# Nanobody design against a bacterial DUF4160 protein

The target is a bacterial protein containing a DUF4160 domain, and the sequence used may cover just one domain.

Target sequence: MRIINIHSPDIKQYQEFYTMPIIARFYGIIIKMFFIQSEHQPPHFHAIYGEYNAIFAIESLEMIEGDLPKRAYAFIAEWAQEHQQELLDMWNTQEFKQLPGLE

The site is a helical stretch from target Lys70 to Gln85, together with nearby loops. The binder is a 118-residue nanobody, numbered sequentially along its chain.

Starting nanobody: EVQLVESGGGLVQPGGSLRLSCTASGMIDDYNIMGWYRQAPGNQRELAATISSRGRTVYADSVKGRFTISRDKNTVYLQMNSLKPEDTAVYYCHLFLVPSSSSSANYWGQGTQVTVSS

Backbone model:
Amino acid sequence: MRIINIHSPDIKQYQEFYTMPIIARFYGIIIKMFFIQSEHQPPHFHAIYGEYNAIFAIESLEMIEGDLPKRAYAFIAEWAQEHQQELLDMWNTQEFKQLPGLE
Amino acid sequence: EVQLVESGGGLVQPGGSLRLSCTASGMIDDYNIMGWYRQAPGNQRELAATISSRGRTVYADSVKGRFTISRDKNTVYLQMNSLKPEDTAVYYCHLFLVPSSSSSANYWGQGTQVTVSS
């Protein structure tokens, strides 16, 4: 058994993703935001539902990567529309703030 | 295909009222969001009011207490009271759907002019 060339940007990004603070939880969905600006992307957040993982643009509320069961997707969109300005503010200030979940 | 049929709008004096309605036709998922966005000349389109199929409402701060959104299945109503000149805009009915696991769909009406002027 051999691990070859284990130093990789993918491994570092993996660890940072798993340690990102949780912004909200609802209906089995976990919302996280990546606070490190080492990657030059539009404002976005991550949504995790079981084994599903997706990335959403905050300004358009479109899924830019991944997939989710349609019901979870719809719940995330409803939640994100309600909190869109707070998400943008949090992204721009890079200051963590926990938000209420979807009722 | 999904179609949005809007009605309402017009010219009113400040302090007046108008009621907008919009009906979505076609196949619509159980989880959707309907409402109105508005756009005044030279401005970006902004949320005025939305209501989800679960009954949750969102209002822009500028209309809270004056506008009331409601729905009956696929028809959504916007009661606009105490209208001000700054409410002058084209109001677009909007429907948000999730047709697949990786995409959303946004449908827009043709827009209805609301003009508040003395």

All structures and binding effects here are computed, not measured. Each candidate is built on and compared with the baseline, the best design up to that point, and every substitution is in the nanobody.

## Contacts across the three CDRs

The first candidate combines Arg54 to Lys with Ser101 to Ile and is a far poorer predicted binder. In the baseline, Arg54 in CDR2 forms a salt bridge with target Glu78, hydrogen-bonds to Tyr27 and lies against Phe75 and Leu102, while Ser101 in CDR3 makes a backbone hydrogen bond with target Leu68. Lysine keeps the charge but lacks arginine's broad, flat guanidinium group. The candidate cannot be placed reliably, and either substitution could be responsible.

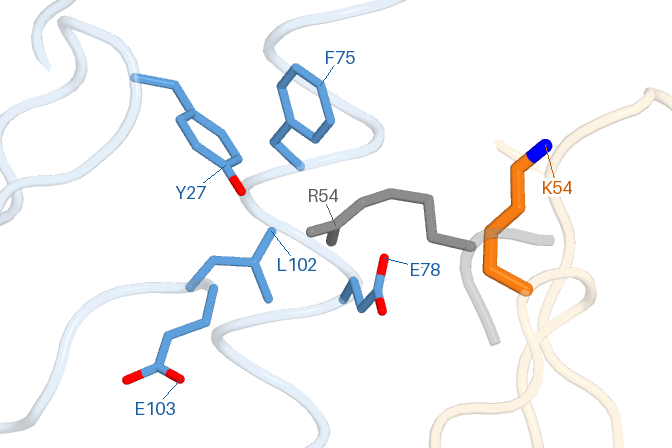
Arg54 to Lys near target Tyr27, Phe75 and Glu78, with the old side chain gray, the new one orange and target residues blue. These views use one predicted model apiece and draw its polar contacts as dashes; a bond that most other predictions lack is treated as absent in the text.

Ser101 to Tyr leaves predicted affinity about unchanged. The bond to target Leu68 disappears and the tyrosine finds no lasting partner. New contacts from nanobody Phe96 to target Leu61 and Tyr73, and from Pro99 to Tyr73, may compensate. The baseline stays.

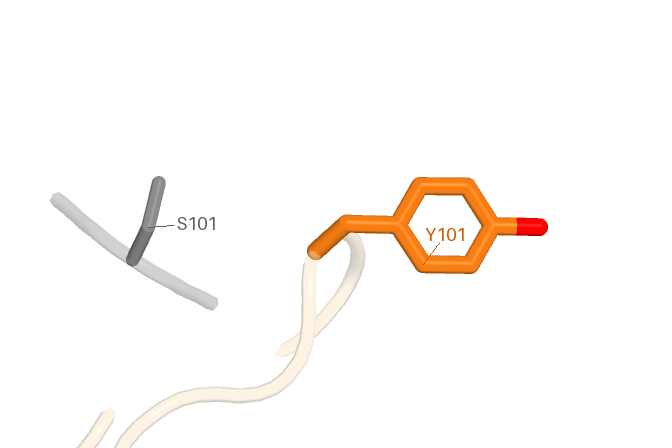
Ser101 to Tyr, with the old binder overlaid on the new pose and no target residue close enough to draw.

Tyr31 to His with Pro99 to Ile is expected to enhance affinity. In CDR1, histidine keeps tyrosine's contacts with target Arg71 and Ala74, adds a hydrogen bond to Arg71 and reaches Phe75. Ile99 only grazes target Lys70, to which proline made a backbone hydrogen bond, but nanobody Ser104 gains a hydrogen bond to target Tyr73. Neither substitution can be credited alone, and both enter the baseline.

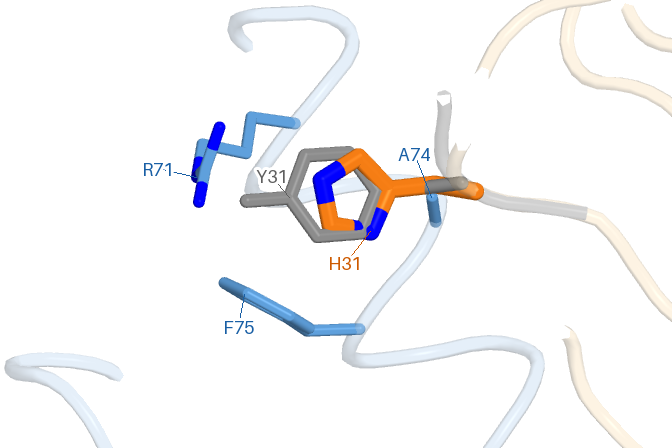
Tyr31 to His beside target Arg71, Ala74 and Phe75.

## Arg56 and the CDR3 loop

Arg56 to Tyr plus Ser103 to Phe is predicted to weaken binding sharply, and no dependable pose emerges. Arg56 pairs with target Glu82 and rests against Leu102, whereas Ser103 just brushes target Tyr73. Losing the charge pair and adding bulk to CDR3 are both plausible causes.

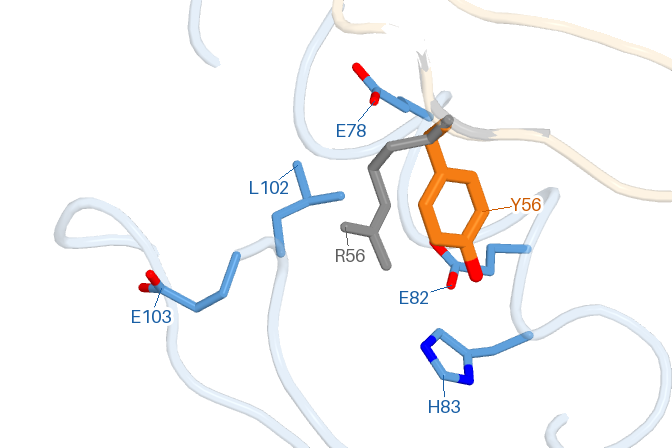
Arg56 to Tyr, overlaid on the earlier pose, near target Glu78, Glu82 and Leu102.

Ser102 to Ile is computed to be neutral and is not kept. Both side chains lie against target Asp67, a charged residue that offers little to an added hydrophobic group.

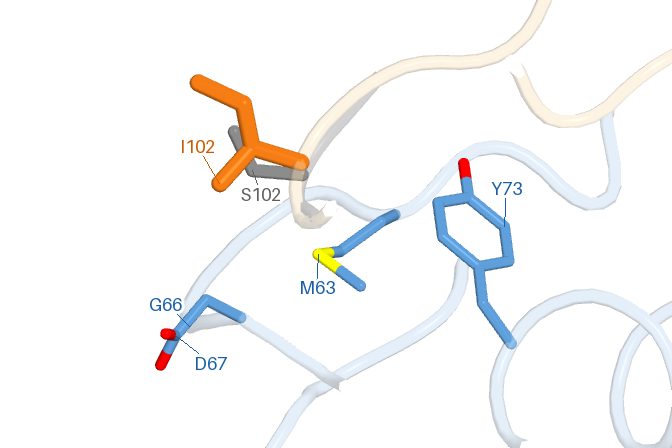
Ser102 to Ile near target Met63, Asp67 and Tyr73.

Val98 to Ile with Ser102 to Thr comes out level in the prediction. Each adds one carbon and keeps its partners: target Lys70, Tyr73 and Ala74 for position 98, and Asp67 for position 102. Small packing gains elsewhere come with the loss of the hydrogen bond from Arg54 to target Tyr27. Neither substitution is kept.

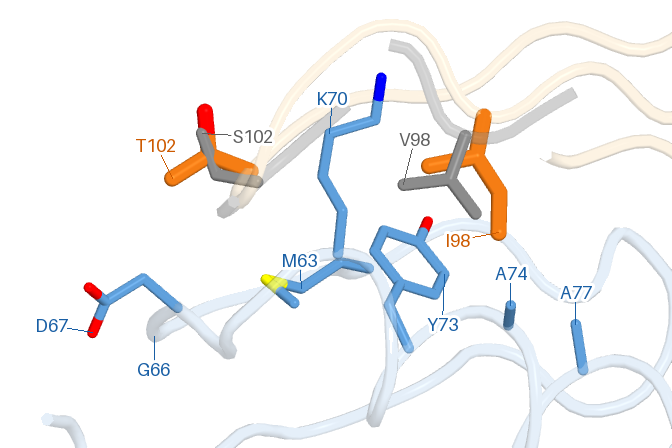
Val98 to Ile and Ser102 to Thr near target Asp67, Lys70, Tyr73 and Ala74.

Val98 to Phe with Ser101 to Thr is computed to be strongly unfavorable, with no trustworthy pose. A phenyl ring may be too large for the space valine fills among target Lys70, Tyr73 and Ala74. Branching at position 101 might also disturb the backbone bond to target Leu68.

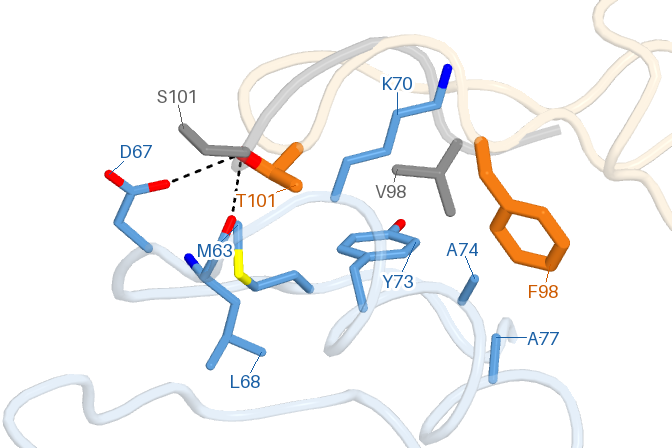
Val98 to Phe and Ser101 to Thr near target Leu68, Lys70, Tyr73 and Ala74.

Ser101 to Lys is expected to reduce affinity greatly. The contacts do not explain this, since lysine keeps the backbone bond to target Leu68 and adds packing against it. Because tyrosine was tolerated, size alone is an unlikely cause; a positive charge near target Lys70 is one possibility.

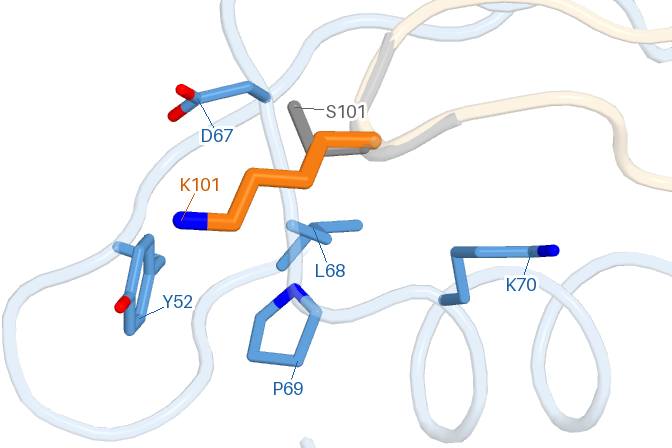
Ser101 to Lys beside target Asp67, Leu68 and Lys70.

## CDR2 and the glutamate face of the helix

Ser52 to Lys with Ser100 to Met falls far behind in the prediction and yields no reliable complex. Ser52 sits against target Glu78 and hydrogen-bonds to it, while Ser100 lightly touches target Lys70 and Tyr73. Lysine complements glutamate in charge but may not fit a serine-sized space, and methionine's part cannot be separated out.

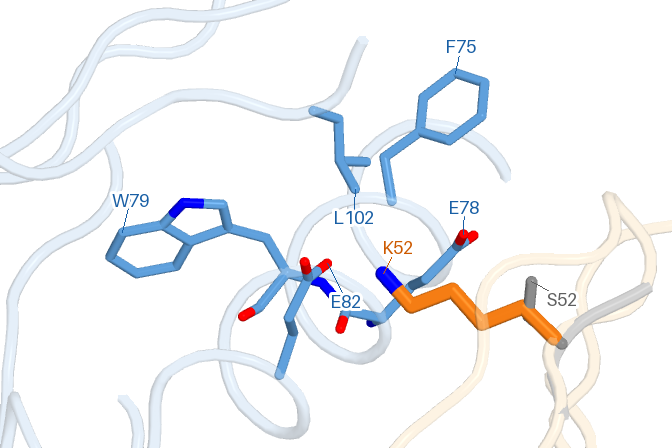
Ser52 to Lys, overlaid on the earlier pose, near target Phe75, Glu78 and Glu82.

With Arg56 to Gln, the nanobody is a much poorer predicted binder. The salt bridge to target Glu82 becomes a neutral hydrogen bond, the Leu102 contact goes, and nanobody Thr50 loses its hold on target Gln81. This single substitution suggests that the acidic patch needs arginine's charge and reach.

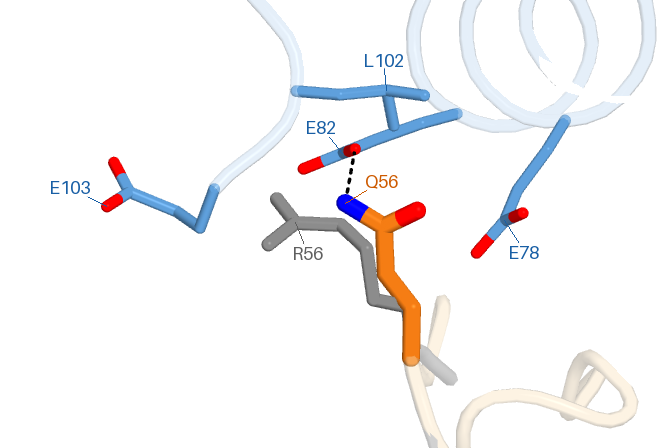
Arg56 to Gln near target Glu78, Glu82 and Leu102.

Arg56 to Asn with Ser101 to Ile is predicted to weaken binding severely. The pose is too uncertain to read. Asparagine is uncharged and shorter than glutamine, so the pairing with target Glu82 is presumably lost, though Ile101 may also upset the bond to target Leu68.

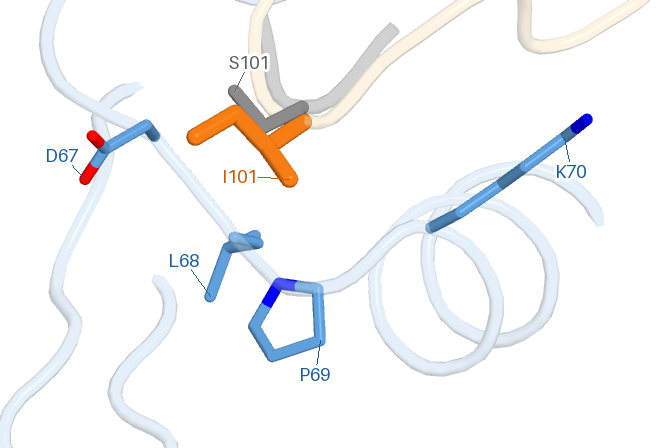
Ser101 to Ile beside target Asp67, Leu68 and Lys70.

Val58 to Tyr comes out ahead in the prediction and joins the baseline. Both residues lie against target Glu82, but the ring probably covers more of its side chain. The interface also shifts: nanobody His31 gains target Lys70 and loses Ala74, Ile33 trades target Gln81 for Ala77, and Thr50 gives up its hydrogen bond to Gln81.

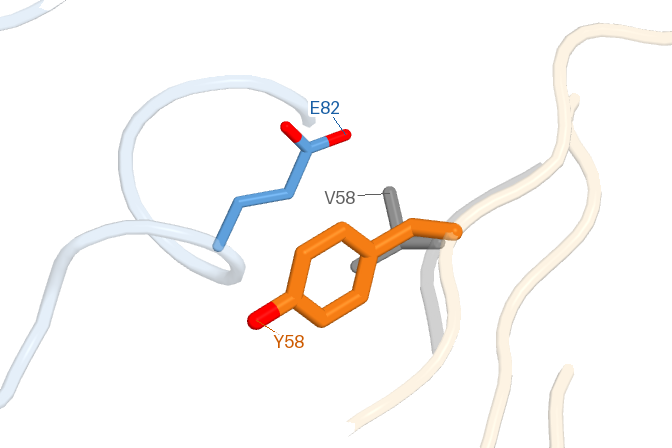
Val58 to Tyr beside target Glu82, with the old binder overlaid on the new pose.

## CDR3 serines and CDR2 packing

Ser101 to Tyr with Ser103 to Phe is computed to be highly unfavorable, leaving the pose unresolved. The serines provided the backbone bond to target Leu68 and a slight contact with Tyr73. Tyr101 alone was neutral on an earlier baseline, so suspicion falls on Phe103 or on having both rings in one loop.

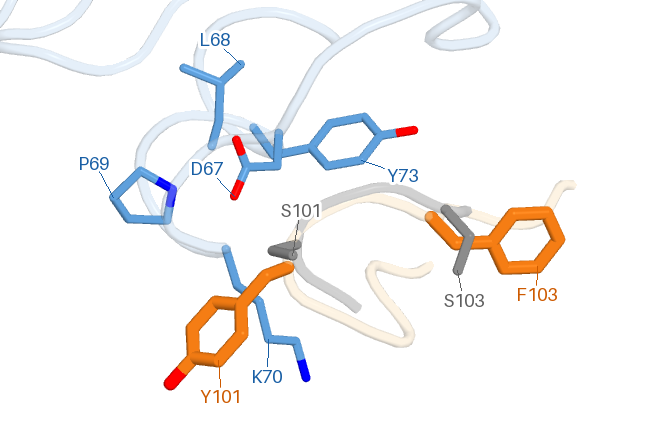
Ser101 to Tyr and Ser103 to Phe, overlaid on the earlier pose, near target Leu68, Lys70 and Tyr73.

Ser52 to Gly with Tyr58 to Met is expected to reduce affinity. Position 52 touches target Glu78 only lightly either way, while methionine leaves target Glu82 for Gln84. Nanobody Arg54 loses its salt bridge with target Glu78 and its contact with Phe75, which may outweigh the contacts regained at Gln81. Either substitution could drive this rearrangement.

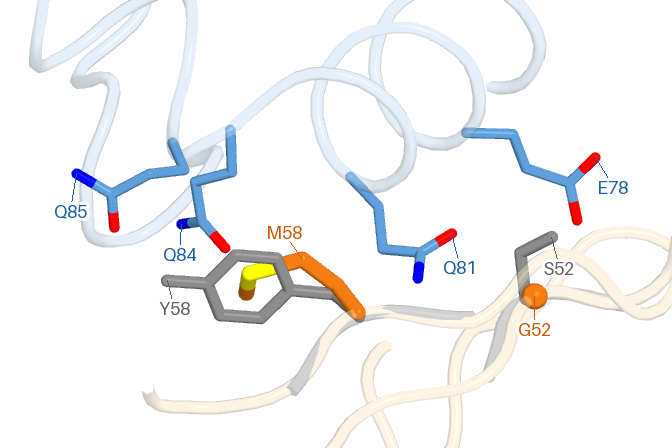
Tyr58 to Met and Ser52 to Gly near target Glu78, Gln81 and Gln84, with the old binder overlaid on the new pose.

## Around target Lys70 and Glu82

His31 to Tyr, a return to the starting residue, gives a better predicted binder and is carried forward. Histidine here contacts target Lys70 and Arg71, and the larger ring covers Ala74 as well. Nanobody Tyr37 and Ser52 regain hydrogen bonds to target Gln81 and Glu78, respectively. This hints that the earlier paired gain owed more to Ile99, although the background has since changed.

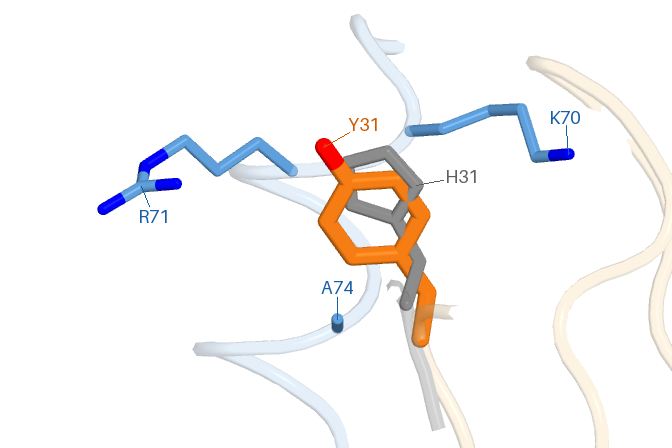
His31 to Tyr against target Lys70, Arg71 and Ala74.

Thr57 to Leu with Val98 to Ile is predicted to strengthen binding, and the pair is adopted. Position 57 has no persistent target contact before or after, and Ile98 keeps valine's partners, target Lys70, Tyr73 and Ala74. Elsewhere, nanobody Asp30 gains a salt bridge with target Lys70, and Arg56 settles against target Glu78. The benefit may be indirect and cannot be assigned to either substitution.

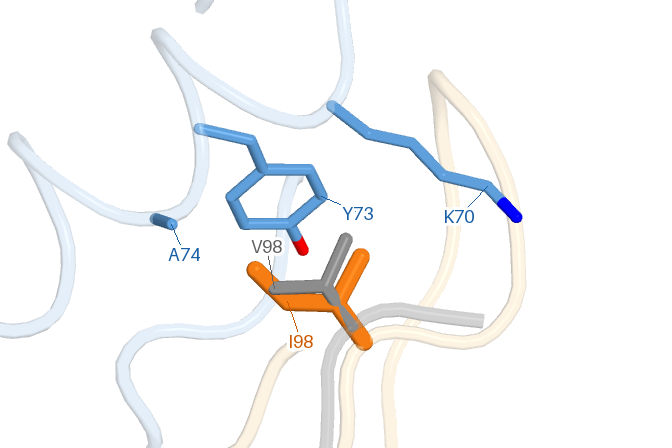
Val98 to Ile among target Lys70, Tyr73 and Ala74.

Arg56 to Leu with Ser102 to Glu comes out far behind in the prediction, without a credible pose. Leucine cannot replace arginine's salt bridge to target Glu82, and Glu102 puts a negative charge where serine touched target Asp67. Both could contribute.

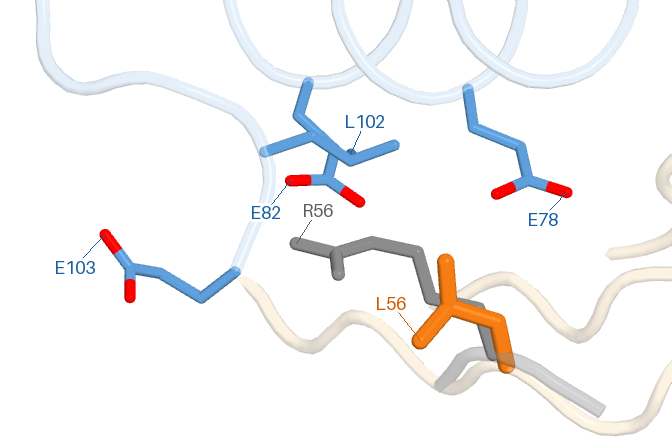
Arg56 to Leu, overlaid on the earlier pose, near target Glu78, Glu82 and Leu102.

## The resulting interface

The best design carries Thr57 to Leu, Val58 to Tyr, Val98 to Ile and Pro99 to Ile. It is a far better predicted binder than the start, and its interface is modelled with confidence.

Final nanobody: EVQLVESGGGLVQPGGSLRLSCTASGMIDDYNIMGWYRQAPGNQRELAATISSRGRLYYADSVKGRFTISRDKNTVYLQMNSLKPEDTAVYYCHLFLIISSSSSANYWGQGTQVTVSS

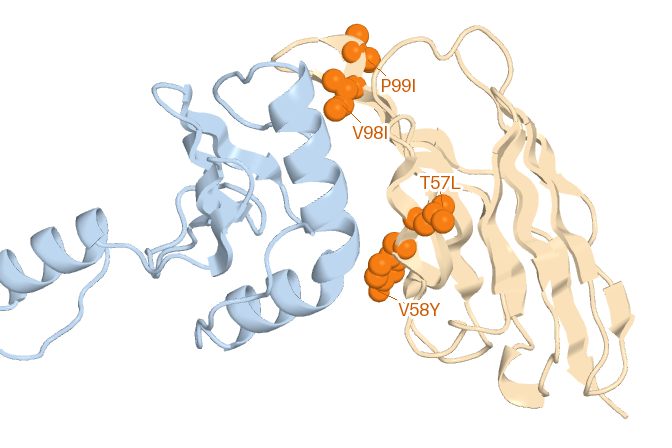
The final complex, with the target pale blue, the binder pale orange and side chains that differ from the start as orange spheres.

The predictions favor a nanobody that matches the charges along the target helix. Arg54 and Arg56 pair with target Glu78 and Glu82, and Asp30 pairs with target Lys70. Tyrosines suit position 31, over target Lys70, Arg71 and Ala74, and position 58, against target Glu82. A small Ser52 and framework Tyr37 supply hydrogen bonds to target Glu78 and Gln81.

In CDR3, the predictions favor Phe96 and a branched aliphatic residue at 98 against the surface around target Tyr73. Ile99 and Ser101 make backbone hydrogen bonds to target Lys70 and Leu68, and position 102 tolerates uncharged side chains.

The clearest things to avoid are losing Arg56 and placing lysine at 101. Lysine at 52 or 54, phenylalanine at 98 or 103, isoleucine at 101 and glutamate at 102 are also suspect, though each appears only alongside another substitution.